Scientist: The target is the endospore appendages core domain-containing protein from Halobacillus yeomjeoni.

Target sequence: MSSCSANGSSDICGNFRLPCNSGLIDIFNIVGNKKKATGSITIFFDTGCSDHLQIVIEDSKNCQLVFTVNEGSTRTLVVDDFVKIQLSCPHCSNLKPCVGKYCLDYKLKAIKKEYYY

Starting minibinder: NKIEEELRKIAKKRGYDFDNVSVEEAYDVGEEYEKKNPDLDVLLFESNGAYYIQVEEKGRLLFRRKFPEQ

The two are predicted to dock like this:
Amino acid sequence: MSSCSANGSSDICGNFRLPCNSGLIDIFNIVGNKKKATGSITIFFDTGCSDHLQIVIEDSKNCQLVFTVNEGSTRTLVVDDFVKIQLSCPHCSNLKPCVGKYCLDYKLKAIKKEYYY
Amino acid sequence: NKIEEELRKIAKKRGYDFDNVSVEEAYDVGEEYEKKNPDLDVLLFESNGAYYIQVEEKGRLLFRRKFPEQ
């Protein structure tokens, strides 16, 4: 039996549970400096003690972009270069942690390097 | 799984316990595997407090293992 994924893309999905007034918490981080990802990042903020989440995406040059997603909403971001994704639950209107789901649908790319002796 | 067997051989050669590798040891094992298999991509990533070694062939997932195994 041999079967392949149709489009050859990889995906990673998971749940998050963030404390109220959380700092940035990593949900995805490529280890090392040799690979980056390109693709879509989908964040579903189900419910919690904040009316929105912060989404911080770091690229291979350590630059950060900041986005938000409102409670009860899903946001999909198409990002050409990412190595780290962090979430924050910045408010505390009650004691319910911020919970939801994320999915990454991506391809890997090498970070171009030049060899010199 | 043949990929896991190869990874375990590399770890054993380096004196690592593959079932209990640190992130640094896992990266080291993954890099050697990728050098021996230039058509494959090896990715080490962290997600939700765990580390994963993932092997892909032209974007197709061939192997993924979580550390620590829960």

Colleague: All structures and binding changes here come from a computational model, not from measurement.

Scientist: What is the expected effect of the binder mutation E34→Q?

Colleague: It is expected to diminish binding. E34, in the binder's second helix, forms a salt bridge with target K35. Glutamine offers only a hydrogen bond there, and losing the charge pairing may explain the drop. E34 stays.

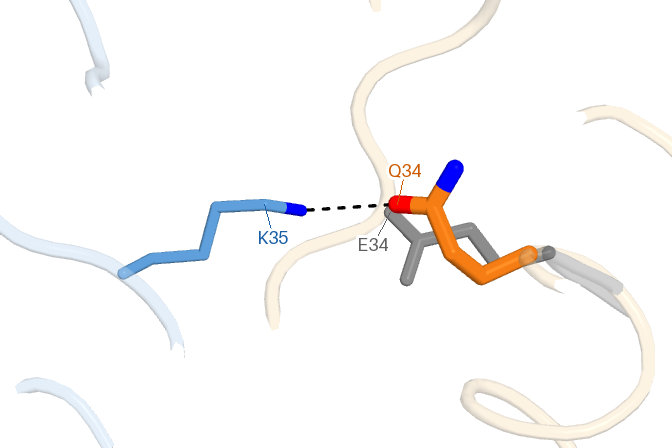
E34→Q beside target K35, with the old side chain gray, the new one orange and the target blue. Each close-up shows one of several predicted models, with close polar atoms joined by dashes; some don't hold up in repeat predictions, and the text doesn't count them.

Scientist: Is D41→I a gain-of-affinity mutation?

Colleague: No, predicted affinity falls, so D41 stays. This first-strand residue also forms a salt bridge with target K35. Isoleucine merely rests against the lysine, apparently a poor trade in this design.

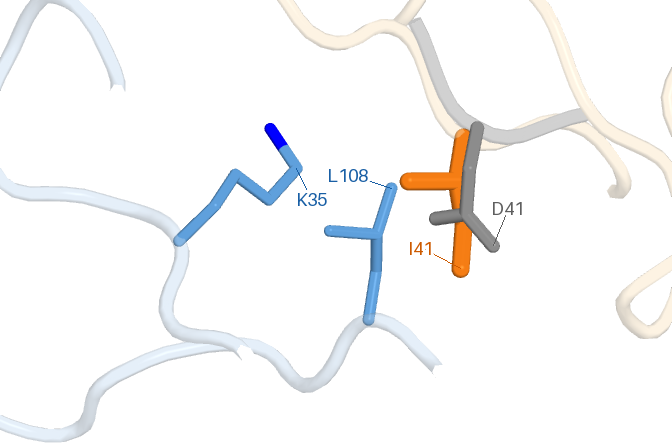
D41→I with target K35 and L108.

Scientist: How would L44→A change the interaction?

Colleague: It would weaken it greatly, the model predicts. L44, in the first strand, meets target V31 through both backbone hydrogen bonding and side-chain packing. Alanine yields no reliable bound structure, suggesting that leucine's bulk supports the strand pairing. L44 remains.

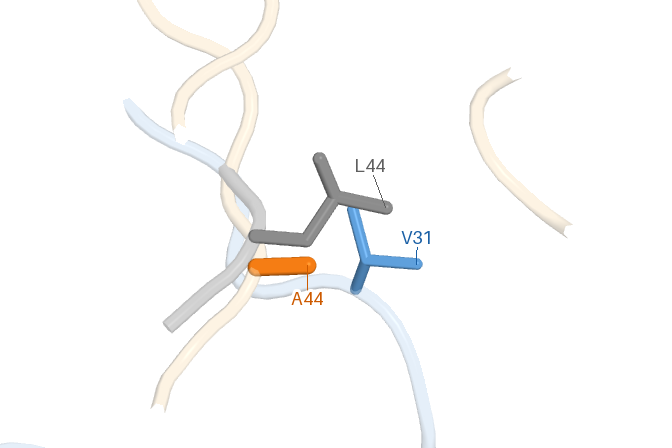
L44→A with target V31.

Scientist: What should N48→D do to binding?

Colleague: It is expected to enhance it, and joins the working design. In this binder loop, asparagine hydrogen-bonds to target Y102 and the backbone of target N15. Aspartate instead makes a backbone-to-backbone bond with target I27, which may extend the strand pairing.

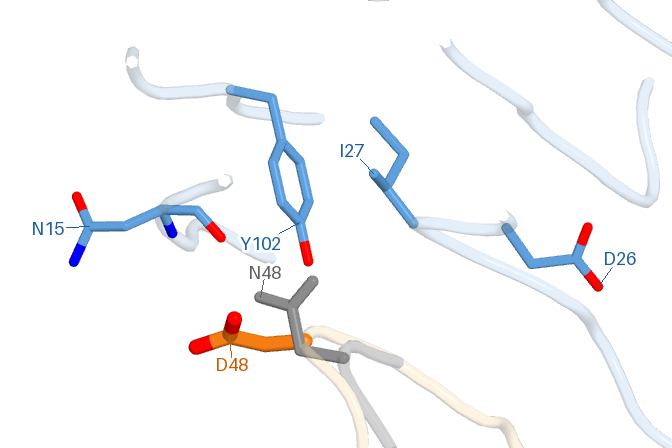
N48→D with target N15, D26, I27 and Y102.

Scientist: With D48 in place, does E34→Q raise affinity?

Colleague: Yes, predicted affinity improves, and Q34 is kept. The binder shifts, giving up the salt bridges from its E34 and E31 to target K35 and K34, respectively. In return, binder V42 pairs backbones with target V31 and packs against it, while binder Y27 hydrogen-bonds to the backbone of target G32. That new fit probably explains why a previously harmful mutation now helps.

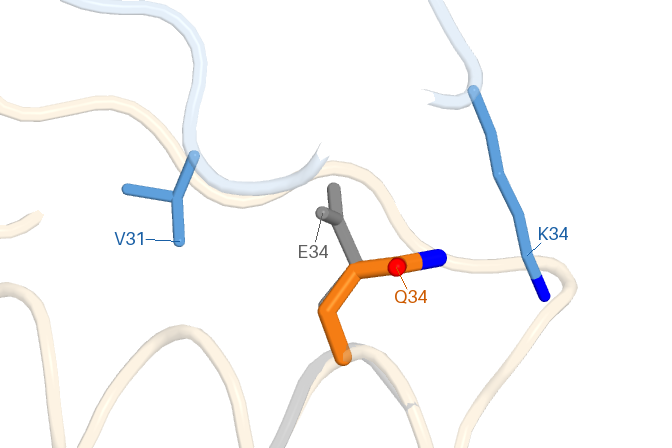
E34→Q with target V31 and K34, the old binder overlaid on the new pose.

Scientist: How would D41→W together with F45→M change the interaction?

Colleague: They would weaken it sharply in the model, so neither is kept. In the first strand, D41 pairs with target K35 and touches L108, while F45 lies against target I12 and F28. The double mutant has no dependable pose, and neither mutation can be blamed alone.

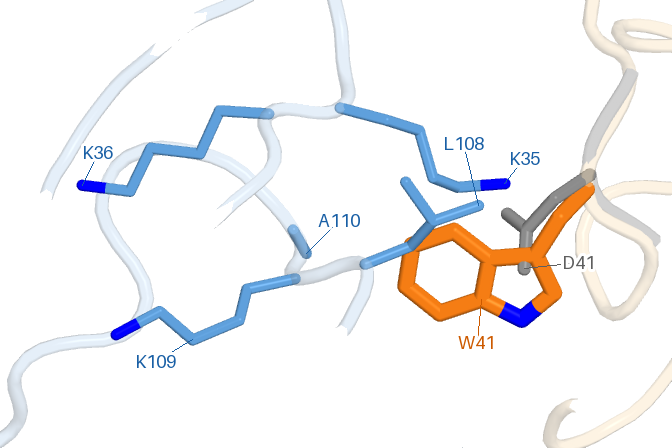
D41→W with target K35, K36, L108, K109 and A110.

Scientist: What is the expected effect of D41→I on the current working design?

Colleague: Essentially no effect on binding is expected, so D41 stays. Isoleucine loses the salt bridge but packs against target K35 and L108. Other contacts come and go, perhaps balancing out in this shifted pose.

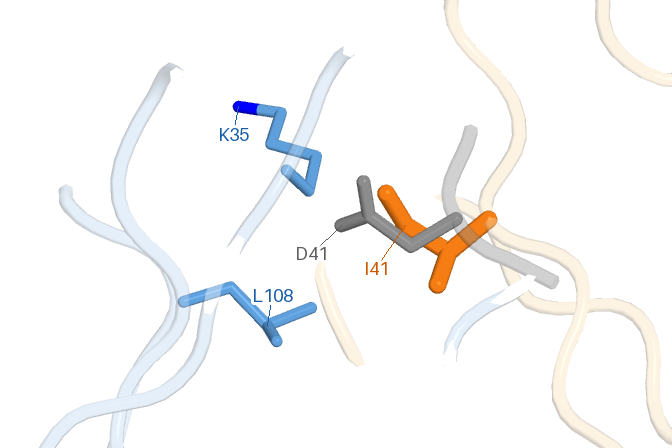
D41→I with target K35 and L108.

Scientist: Is E56→M a gain-of-affinity mutation?

Colleague: No, predicted affinity drops steeply, and E56 is retained. From the second strand, it hydrogen-bonds to target S10 and Y106. Methionine only grazes S10, and binder G59 loses its bond to that serine too. These two hydroxyls seem to need a polar partner.

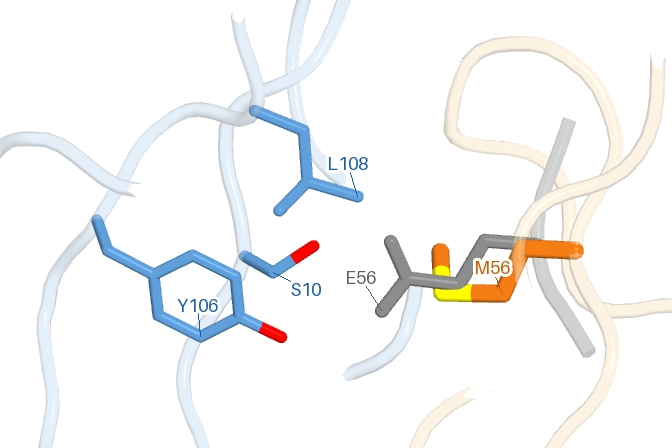
E56→M with target S10, Y106 and L108.

Scientist: How would Q34→R change the interaction?

Colleague: It likely wouldn't, according to the model. Q34 only skims target V31 and K34, and arginine brushes the same loop without a firm contact. Q34 stays.

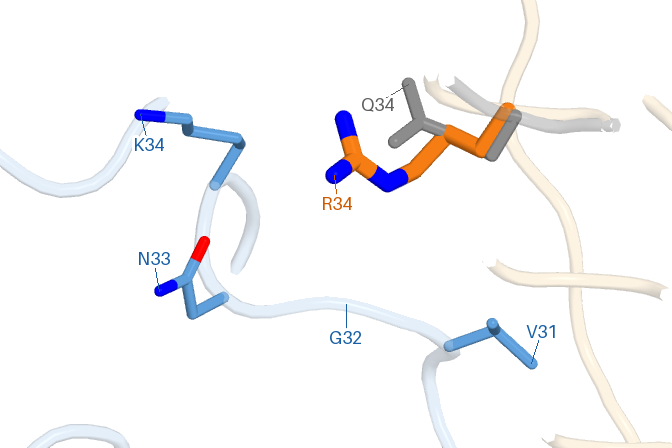
Q34→R with target V31, G32, N33 and K34.

Scientist: What do you expect from K58→N?

Colleague: About the same predicted binding, so K58 remains. Either residue in this binder loop scarcely reaches target G8, presumably leaving little to gain or lose.

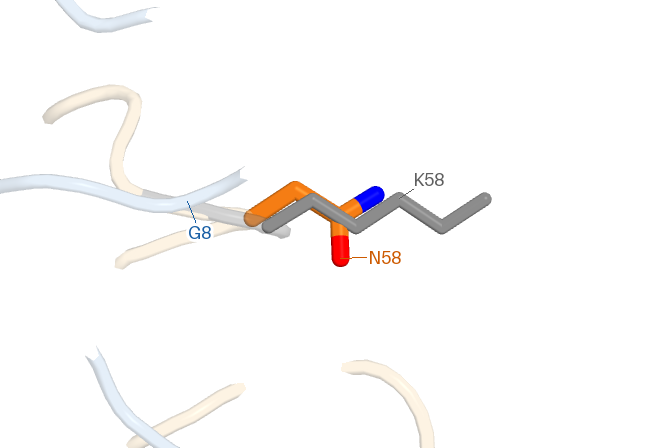
K58→N with target G8.

Scientist: Do V23→Q and F45→W together increase affinity?

Colleague: Yes, computed affinity improves, and both enter the working design. In the second helix, V23 has no stable target contact, and glutamine only brushes target D26 and N29. Tryptophan, like phenylalanine, sits against target I12 and F28, and binder E46 gains packing with target I27. The larger ring may cover the hydrophobic patch better, but this step doesn't separate the two mutations.

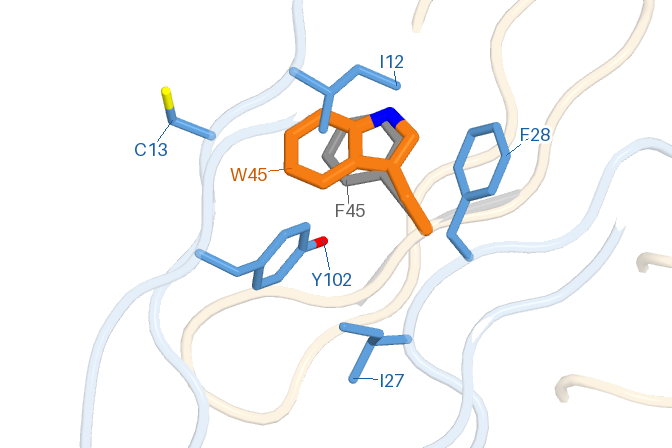
F45→W with target I12, C13, I27, F28 and Y102.

Scientist: How would K58→D alter binding?

Colleague: It is predicted to make little difference, and K58 stays. A glancing contact with target G8 becomes a backbone-to-backbone hydrogen bond, so an extra bond need not bring a benefit.

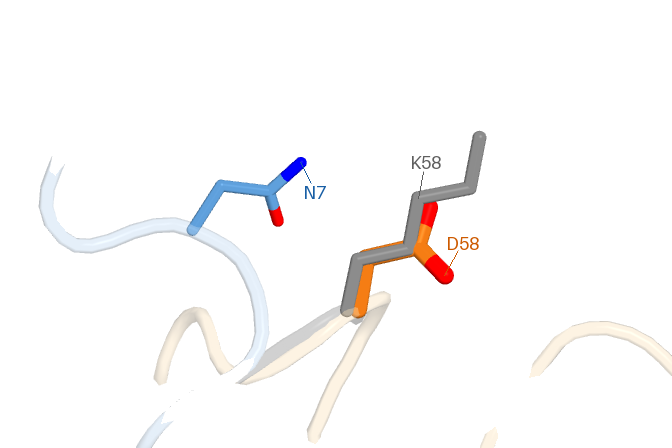
K58→D with target N7.

Scientist: What is the expected effect of E31→Y?

Colleague: No real change in binding is expected. E31, in the second helix, leans on target V31. Tyrosine also covers target G32, but that seems to add little, and E31 stays.

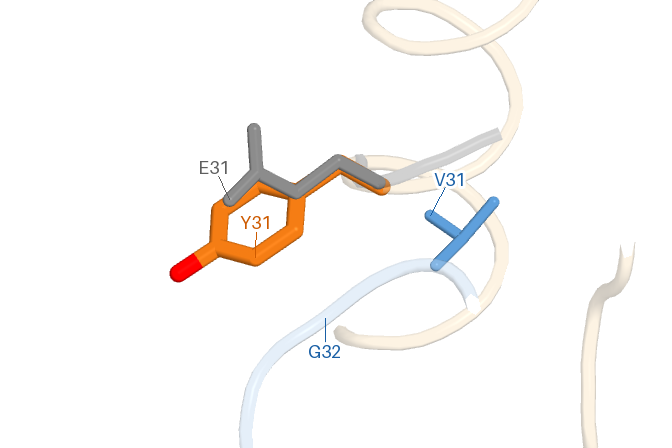
E31→Y with target V31 and G32.

Scientist: Does V42→W improve affinity?

Colleague: No, predicted affinity is far lower, so V42 remains. Tryptophan preserves this first-strand position's backbone bond and packing with target V31, but binder Y27 loses its bond to target G32. Crowding by the large ring is plausible, though the contacts don't fully explain so large a loss.

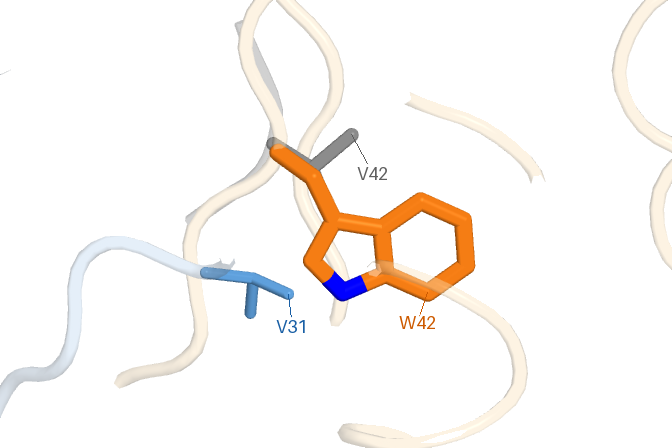
V42→W with target V31.

Scientist: How would L43→Y plus E56→F change the interaction?

Colleague: The prediction is a much weaker interaction, and both are dropped. L43, in the first strand, nestles against target F28, I30 and Y106, while E56 bonds to target S10 and Y106. No trustworthy pose emerges with the two aromatics. Phenylalanine cannot make glutamate's hydrogen bonds, which could suffice to explain the loss, so tyrosine's share is unknown.

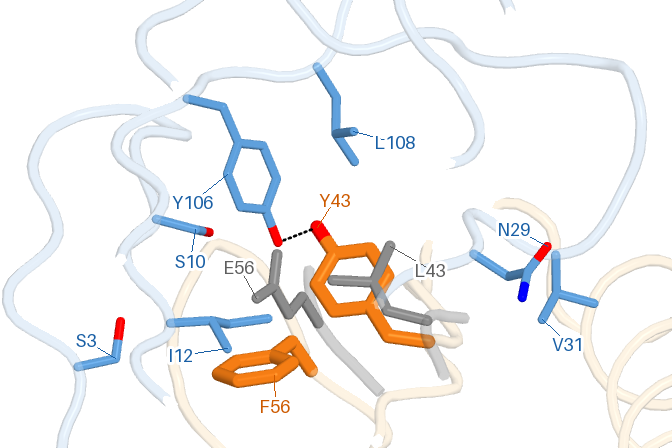
L43→Y and E56→F with target S3, S10, I12, N29, V31, Y106 and L108.

Scientist: What should D48→M with E56→P do?

Colleague: They are expected to diminish binding greatly, so neither is adopted. Methionine trades D48's hydrogen bonds to target N15 for packing against target F16 and I27 and a backbone bond to D26. Proline loses E56's hydrogen bonds and may distort its strand. The binder shifts, and its Y27 and V42 lose their bonds to target G32 and V31. Either mutation could contribute.

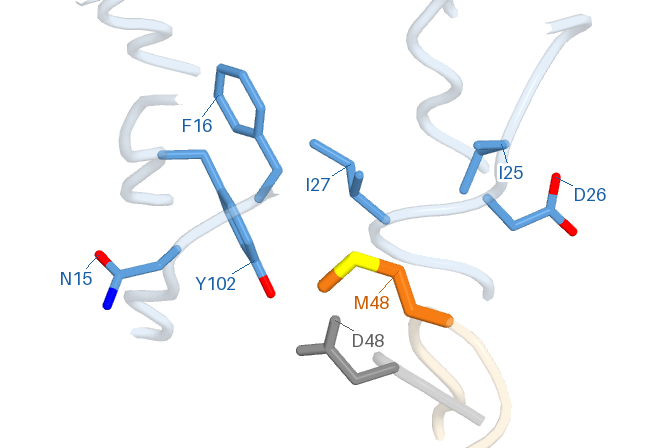
D48→M with target N15, F16, I25, D26, I27 and Y102, the old binder overlaid on the new pose.

Scientist: Is E31→R a gain-of-affinity mutation?

Colleague: No, predicted affinity is about unchanged, and E31 stays. Packing against target V31 fades to a light touch. Glutamate, tyrosine and arginine fare alike, suggesting that this side chain matters little in this pose.

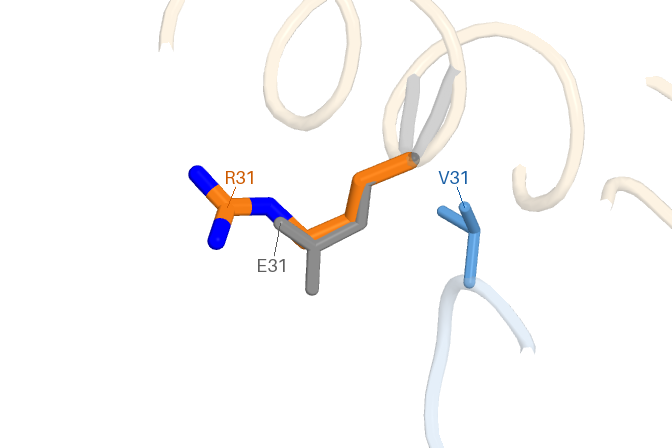
E31→R with target V31.

Scientist: Which design is best overall?

Colleague: The working design carrying V23→Q, E34→Q, F45→W and N48→D. Its interface is modelled with confidence, and its predicted binding is far better than at the start.

Final sequence: NKIEEELRKIAKKRGYDFDNVSQEEAYDVGEEYQKKNPDLDVLLWESDGAYYIQVEEKGRLLFRRKFPEQ

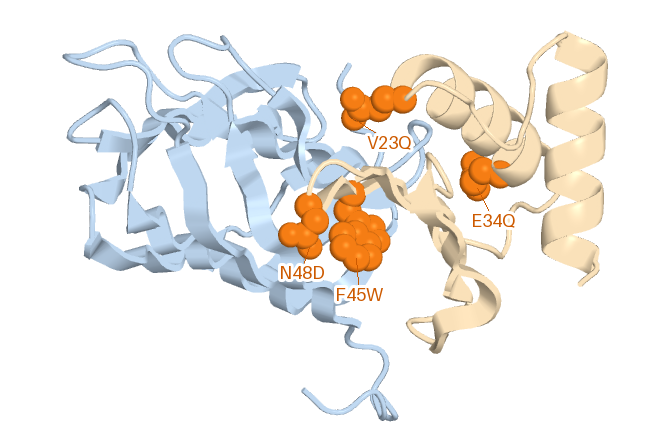
The final complex, with the target pale blue, the binder pale orange and side chains that differ from the start as orange spheres.

Scientist: What does this target want from a binder?

Colleague: The predictions favor a strand that pairs backbones with the target, joining binder V42, L44 and E46 to target V31, N29 and I27. Hydrophobic side chains line it: compact valine at 42 and leucine at 44 against target V31, leucine at 43 against target F28, I30 and Y106, and an aromatic at 45 over target I12 and F28. Around it they favor polar anchors: binder D48 at target N15, binder Y27 at target G32, and especially binder E56 at target S10 and Y106.

They argue against trimming binder L44 to alanine, enlarging V42 to tryptophan or making position 56 nonpolar. Once the binder adopts its shifted pose, positions 31, 34, 41 and 58 tolerate the single mutations tried, but gain nothing from them.